A binder at this site faces two kinds of surface. A helix exposes tryptophan, valine and alanine, while a nearby loop sets a polar glutamine beside another tryptophan. The chemical problem is to cover the greasy side chains without crowding them or burying polar groups that have no hydrogen-bond partner.

The target is the archaeal UPF0235 protein CMA63_03650: MTCRIAPICRLINGQVVWLNVALASCIQSTLDGAVLIDVEVLPGSKRQGIIGFNQWRGKLTVAVRAEARNGMANQAVVHVMATSLSLSTSKMHVVSGAKSRIKKVRIEGVHSDHLIEKITTLVEG

The starting binder is a nanobody: QVQLQESGGGLVQAGGSLRLSCAASGNTEGLNVMGWYRQAPGKEREFVAAIARNGYAGYADSVKGRFTISRDNAKNTVYLQMNSLKPEDTAVYYCASLNGEYWGQGTQVTVSS

Folding the sequences together gives this model.
């Protein structure tokens, strides 16, 4: 059995627990009650969604159809994540890495536990 | 690129304790999650525990409450404290990173009744 490093490692027993541990490490609560998530964006993808977790980089992998051009990728990331997590885009912002594939996304109004659960469910399937 | 070396295995009576260590060397800057798997003779390899660089840990149901995983990031070393050992814990214990991309060579744990 070979575990692929990115985007997701799905072939080894206990993958859910390992994924939960990994996701908890890339999700940070802020003092003002928001959550920060470290993401790696795959632009220009035919598949769109939260598609896995890159264990080497410690980042959630988000695929978007938009090409990597200025604000288009940022808007696409926010829409994909909000849709996937059933959250409002108005509470979700790219706060770091606006011109980079490596971004930090701030989400207001959600607890980290709840977010880990939702993301785990998405990447299990 | 990354080497994992386990130590601390051995023979112990049921109810006893052992502490396993896993030292990581090489290009360790990207290693976020490290953990332990085990394989008993005639059985498939199974997950035991994992820990992230920030200390968040997770466990298989079969070891919760008996095993504790910890890490020393300065030493790039992960530990598995195994208490209340049972004969069914007998296995080769493997340190792993990146959910099985990197493995150590294994350390034998034998729990006698």
């Amino acid at each position: 059995m070979t575990c692929r490093i990115a985007p997701i490692c799905r072939l080894i027993n206990g993958q859910v627990v390992w994924l939960n541990v990994a996701l908890a490490s890339c999700i940070q609560s802020t003092l003002d009650g928001a959550v920060l998530i470290d993401v790696e964006v795959l632009p220009g993808s035919k598949r769109q969604g939260i598609i896995g977790f890159n264990q080497w980089r410690g980042k959630l992998t988000v695929a978007v159809r938009a090409e990597a051009r200025n604000g288009m990728a940022n808007q696409a990331v926010v829409h994909v994540m909000a849709t996937s997590l059933s959250l409002s885009t108005s509470k979700m912002h790219v706060v770091s890495g606006a011109k980079s594939r490596i971004k930090k996304v701030r989400i207001e109004g959600v607890h980290s536990d709840h977010l880990i659960e939702k993301i785990t469910t998405l990447v299990e399937g | 690129q990354v080497q994992l070396q386990e130590s601390g295995g051995g023979l112990v009576q049921a109810g006893g304790s052992l502490r396993l260590s896993c030292a990581a060397s090489g290009n360790t800057e990207g290693l976020n999650v490290m953990g332990w798997y085990r394989q008993a003779p005639g059985k498939e390899r199974e997950f035991v525990a994992a820990i992230a660089r920030n200390g968040y840990a997770g466990y298989a149901d079969s070891v919760k409450g008996r095993f504790t995983i910890s890490r020393d990031n300065a030493k790039n070393t992960v530990y598995l404290q195994m208490n209340s050992l049972k004969p069914e814990d007998t296995a080769v214990y493997y340190c792993a990173s990146l959910n099985g991309e990197y493995w150590g060579q294994g350390t034998q744990v034998t729990v006698s009744s």

All structures and binding outcomes here are computed, not measured. Residues are numbered sequentially along each chain, with no antibody numbering scheme, and mutations always belong to the binder.

At the start, the binder's framework, CDR1 and CDR2 lie against the target's helix around W18 and V21. CDR1 and CDR3 also reach the target loop carrying Q55 and W56.

## Mutant 1

N27F+A50L+Y59L+L98A alters all three CDRs. A50 rests on target W18 and V21, L98 lies against target Q55 and W56, and N27 and Y59 graze target W56 and V17, respectively. The predicted effect on binding is unfavorable. The model cannot place the mutant reliably. Leucine at 50 may crowd the helix, but no single mutation can be blamed.

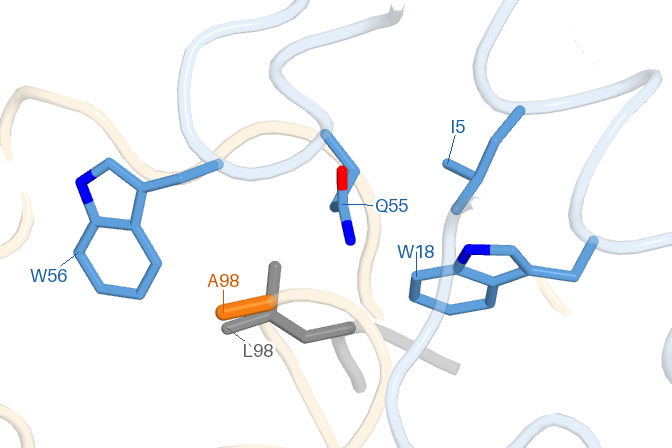
L98A is shown near target W18, Q55 and W56, with the old side chain gray, the new one orange and the target's residues blue. In every panel, a dashed line is a polar contact in that particular model; some don't hold up in repeat predictions, and the text doesn't count them.

## Mutant 2

In CDR1, V33 nestles against target W18, V21 and A22, and G35 skims that same tryptophan. In CDR3, L98 meets the target loop. Consider V33Q+G35W+L98S, which is predicted to worsen binding greatly. No dependable pose emerges. A polar amide on a nonpolar patch and an indole in place of glycine are both plausible causes.

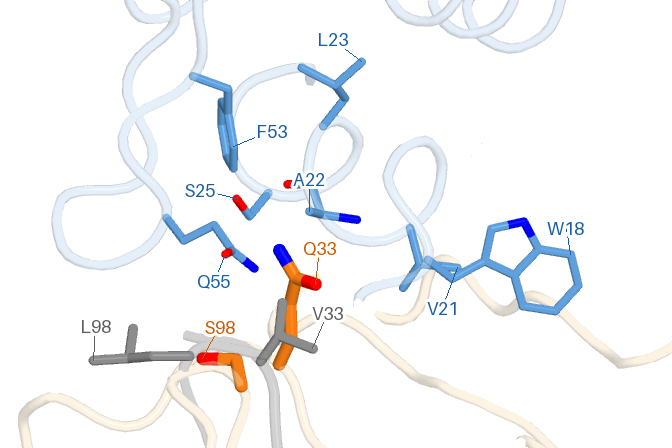
V33Q and L98S are shown with target W18, V21, A22 and Q55.

## Mutant 3

L98G alone removes the side chain that leans on target Q55 and W56. Of the two, the best design so far and this mutant, neither is clearly the better predicted binder, so the starting design stays. Glycine only brushes target Q55, which suggests that leucine's contacts are worth little here.

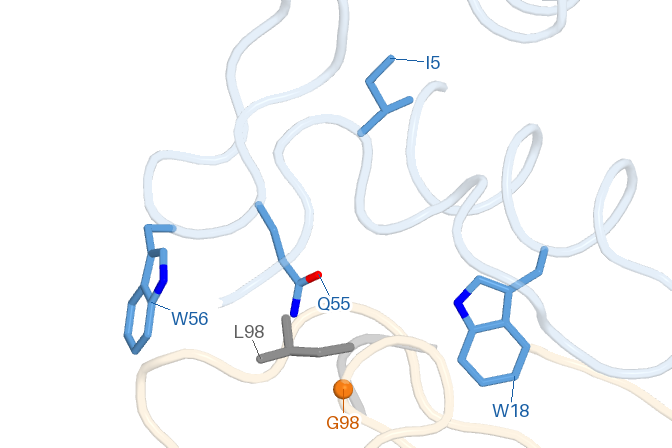
L98G is shown beside target Q55 and W56.

## Mutant 4

V33F enlarges the residue seated among target W18, V21 and A22. For predicted binding, it is harmful, and the mutant's placement becomes uncertain. Phenylalanine is nonpolar like valine, so the likely problem is size and shape: a greasy patch need not have room for a ring.

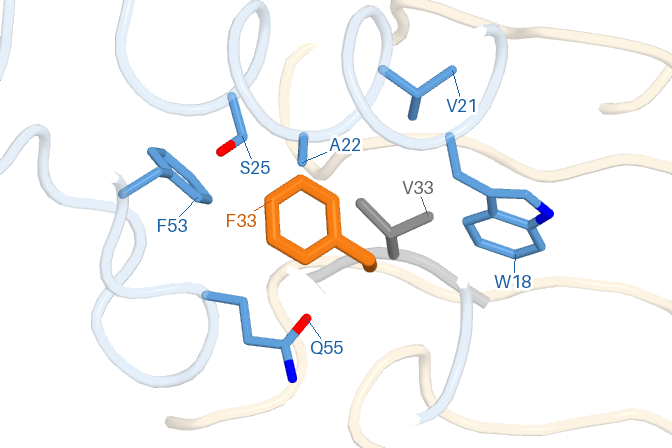
V33F is shown among target W18, V21 and A22.

## Mutant 5

A50P+I51L+Y59N reworks CDR2, where A50 contacts target W18 and V21, while I51 and Y59 lightly touch target V21 and V17. The computed verdict is strongly unfavorable, with no trustworthy pose. Proline lacks a backbone NH and could disturb the strand facing the helix, though its effect is not isolated.

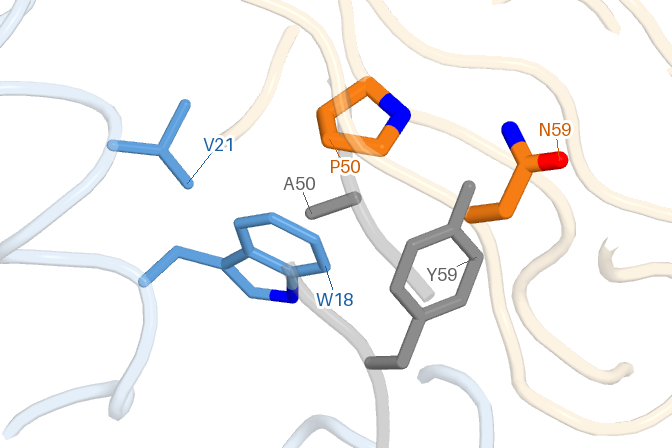
A50P and Y59N are shown with target W18 and V21.

## Mutant 6

A52 in CDR2 sits against target V21 and S25. G30 and M34 in CDR1 graze the target's loop and W18, respectively, and L98 covers target Q55 and W56. Consider G30L+M34L+A52N+L98G, which is predicted to improve binding. It becomes the best design so far.

N52 keeps contact with target V21 and hydrogen-bonds to its backbone. L30 reaches target W56, while L34 and G98 make only slight contact. Elsewhere, N32 gains a hydrogen bond to the backbone of target A22, Y56 reaches target I116, and N54 leaves target S25. The added hydrogen bonds may explain the gain, but the credit belongs to the whole set.

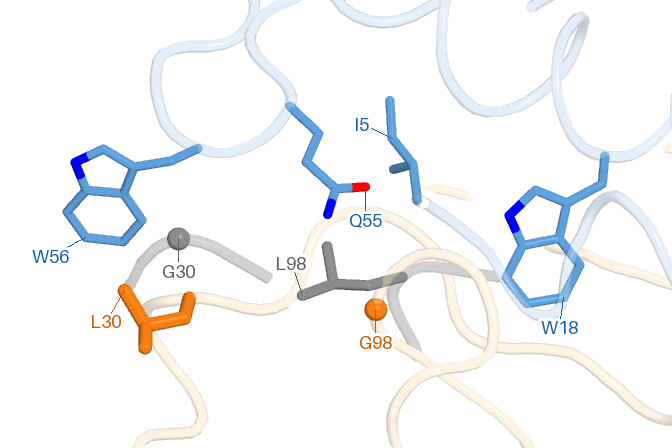
L98G and G30L are shown near target Q55 and W56.

## Mutant 7

V33I+G35W+A96M+N99M touches V33 on the target helix, G35 and A96 at the fringe of target W18, and N99, which contacts target I8 and hydrogen-bonds to target Q55. Of the two, the best design so far is the better predicted binder by a wide margin. The mutant finds no convincing pose, perhaps because so much bulk converges on target W18.

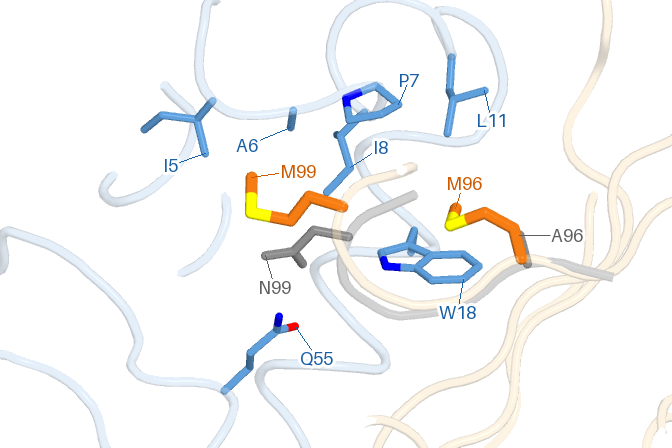
N99M and A96M, laid onto the earlier design's pose, are shown with target I8, W18 and Q55.

## Mutant 8

I51L+N52Y+Y56F+E101R replaces N52, which bonds to the backbone of target V21, and Y56, which covers target V21, A24 and I116. I51 and E101 only skim target V21 and P7. For predicted binding, the combination is very harmful, and no reliable complex is modelled. Trading the small amide at 52 for a ring is one possible cause.

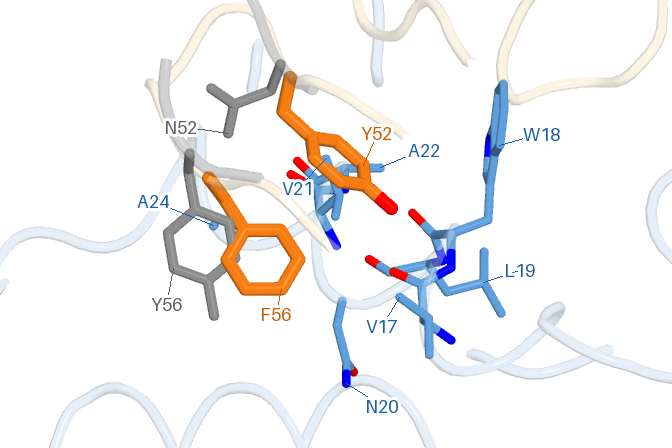
N52Y and Y56F, laid onto the earlier design's pose, are shown with target N20, V21 and A24.

## Mutant 9

N99L replaces the CDR3 residue that touches target I8 and hydrogen-bonds to target Q55. The predicted effect is about neutral, and the mutation is not kept. L99 lies against target W18 and Q55, bonding to the latter through backbone. N32 and G98 gain backbone hydrogen bonds involving target Q55 and W18, respectively, while Y37 loses target L11. Gains and losses apparently balance.

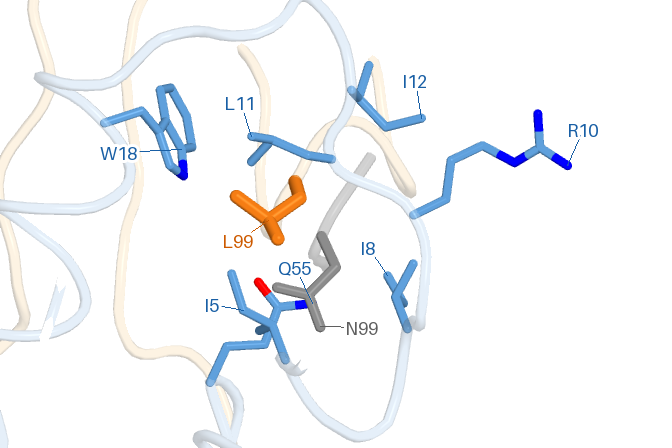
N99L is shown with target I8, W18 and Q55.

## Mutant 10

N32 in CDR1 hydrogen-bonds to target S25 and the backbone of target A22, while E29 and G98 just reach target W56 and Q55. Consider E29Y+N32I+G98H, which is expected to improve binding. All three mutations are carried forward.

The pose shifts. I32 settles against target G58, H98 lies on target Q55 and W56, and Y29 has no steady partner. N99 trades its hydrogen bond to target Q55 for contact with target W18, and the contacts with target L11 and I116 from Y37 and Y56 disappear. Closer packing around the loop may outweigh the lost hydrogen bonds.

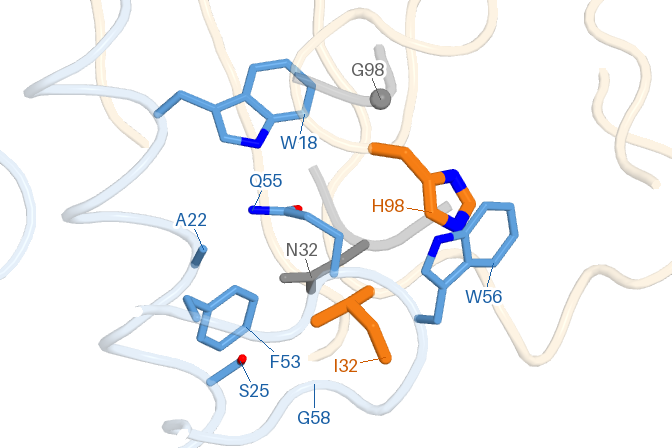
N32I and G98H are shown with target S25, Q55, W56 and G58.

## Mutant 11

L30G removes the CDR1 leucine resting on target W56, restoring the original residue. Of the two, the better predicted binder is the mutant, which becomes the best design so far. G30 hardly reaches the target loop, but V2 and N27 now close in on target W56. Leucine may have been obstructing them, so a mutation inherited from a successful set can still be worth undoing.

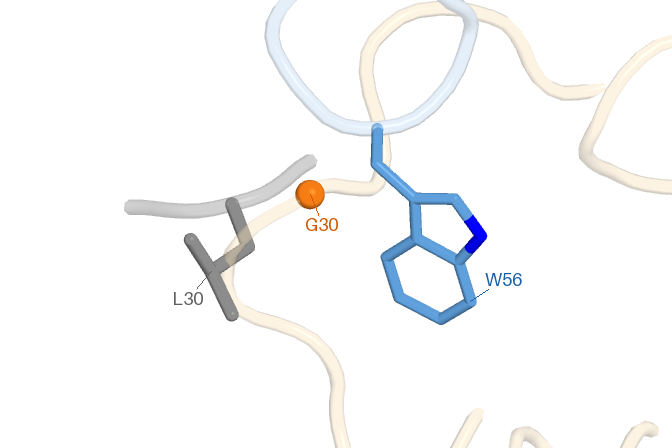
L30G is shown next to target W56.

## Mutant 12

V33G+G35D+A96P changes three neighbors of target W18. V33 and A96 press against it and G35 grazes it, with V33 also covering target V21 and A22. For predicted binding, the set is severely harmful, and the model cannot settle on a pose. Stripping away valine and putting a charge near the indole could each spoil this nonpolar patch.

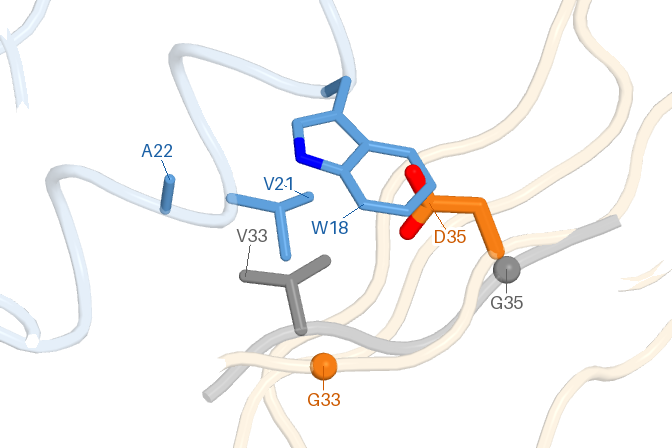
V33G and G35D, laid onto the earlier design's pose, are shown with target W18, V21 and A22.

## Mutant 13

G35L+A50I+I51S+S97D alters A50, which lies on target W18 and V21, along with G35 and S97 at the edge of target W18 and I51 at the edge of target V21. The prediction is strongly unfavorable, and the binder's position is unresolved. Crowding at 35 and 50 would fit the earlier mutants, although neither position is tested alone.

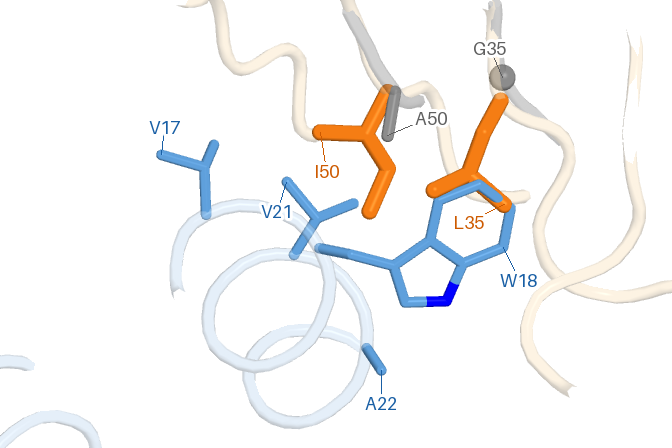
A50I and G35L, laid onto the earlier design's pose, are shown with target V17, W18 and V21.

## Mutant 14

I32 now contacts target F53 and G58, and H98 covers target Q55 and W56. G30 skims those loop residues, and L31 has no steady partner. Consider G30L+L31S+I32N+H98G, which is predicted to weaken binding sharply.

N32 and G98 make only glancing contacts, and S31 makes no steady one. L30 and Y29 reach target W56 and Y56 regains target I116, but V2, N27 and Y102 all lose target W56. The replacement contacts seem a poor substitute for the earlier arrangement around the loop.

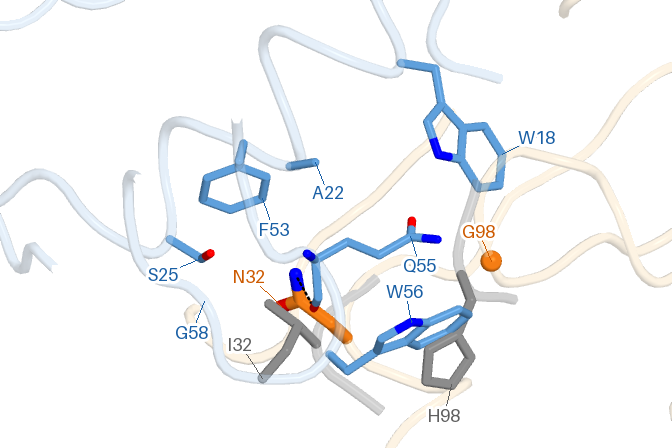
I32N and H98G are shown with target F53, Q55, W56 and G58.

## Mutant 15

N52K replaces the amide that bonds to the backbone of target V21 and sits against target V21 and S25. Of the two, the best design so far is by far the better predicted binder. The mutant has no credible pose. Lysine is probably too long for this spot, and its charge may lack a partner.

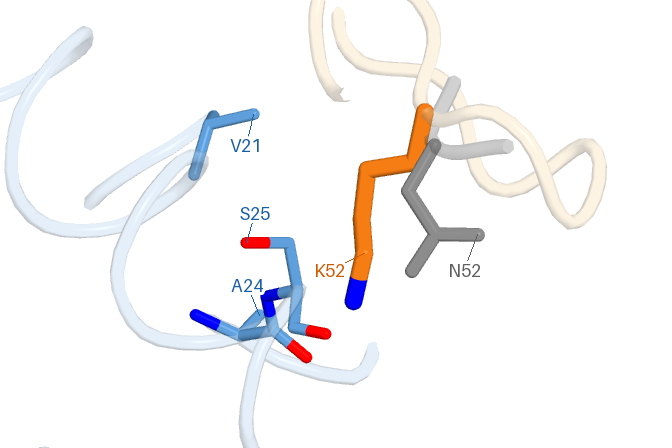
N52K is shown with target V21, A24 and S25.

## Mutant 16

I51V+N52S+A96Y+H98S changes N52, with its bond to target V21, and I51, which grazes that valine. It also changes A96 on target W18 and H98 on target Q55 and W56. For predicted binding, the set is harmful.

V51 remains peripheral, and S52 touches target V21 without the hydrogen bond. Y96 reaches target L11 and W18, and S98 hydrogen-bonds to target W18 and Q55. New bonds also form to target N13 and A24, but V2 and N27 leave target W56, and N99 leaves target W18. The extra hydrogen bonds apparently fail to repay these losses.

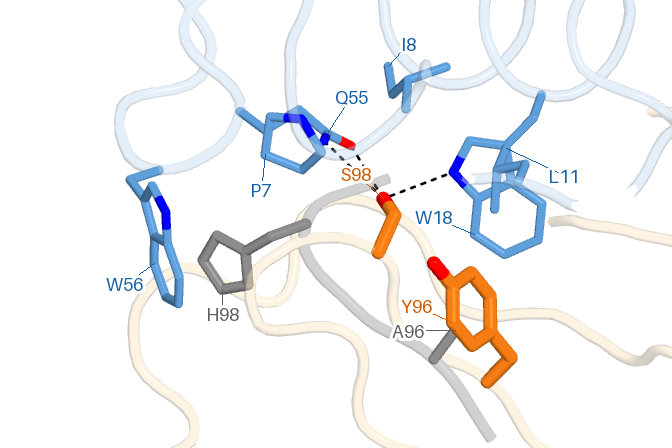
H98S and A96Y are shown with target L11, W18, Q55 and W56.

## Mutant 17

H98G alone removes the ring lying against target Q55 and W56. The computed effect on binding is unfavorable. G98 only brushes target W18 and Q55, and V2 and N27 lose target W56. Histidine therefore seems to help organize the contacts around that tryptophan. Removing leucine here made little difference, so the value of this position likely depends on both the side chain and its surroundings.

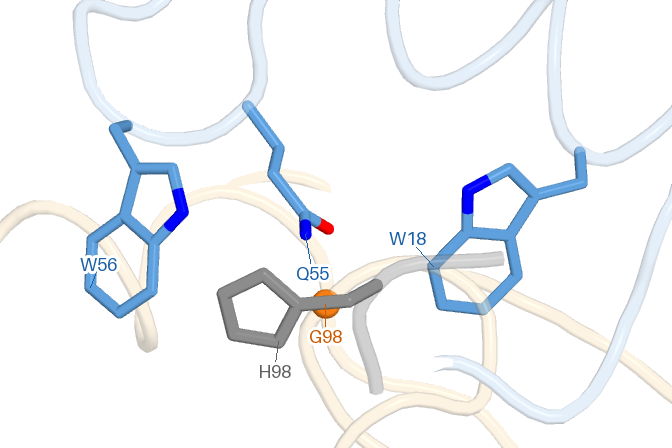
H98G is shown with target W18, Q55 and W56.

## What this target wants

The best design overall is mutant 11: QVQLQESGGGLVQAGGSLRLSCAASGNTYGLIVLGWYRQAPGKEREFVAAINRNGYAGYADSVKGRFTISRDNAKNTVYLQMNSLKPEDTAVYYCASHNGEYWGQGTQVTVSS

It differs from the start by E29Y+N32I+M34L+A52N+L98H. Its predicted binding is far better, though the modelled interface is only moderately confident.

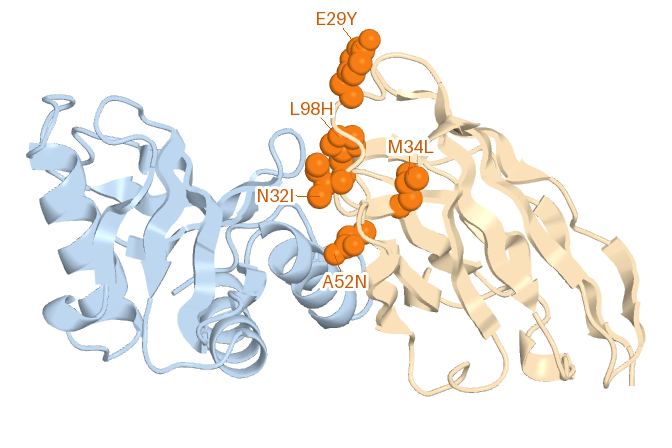
The whole final complex is shown with the target pale blue, the binder pale orange and the side chains that differ from the start as orange spheres.

On the target's helix, the predictions favor compact nonpolar side chains around W18 and V21: binder V33, A50 and A96, with G35 close by, flanked by aromatic Y37, F47 and Y56. At binder position 52 they favor asparagine, which can reach the backbone of target V21.

At the target's loop, they favor binder H98 against Q55 and W56, with glycine at 30 apparently leaving room for V2 and N27 to join Y102 around the tryptophan. Binder I32 covers target F53 and G58, though its benefit is never isolated, and position 99 accepts asparagine or leucine where tested.

The clearest things to avoid are a phenylalanine ring at 33, lysine at 52 and, in the final setting, leucine at 30 or glycine at 98. Bulk or charge at 35 and larger residues at 50 also look risky, on the weaker evidence of combined mutations. Overall, the predictions favor close fit around the target's two tryptophans over added bulk or extra hydrogen bonds.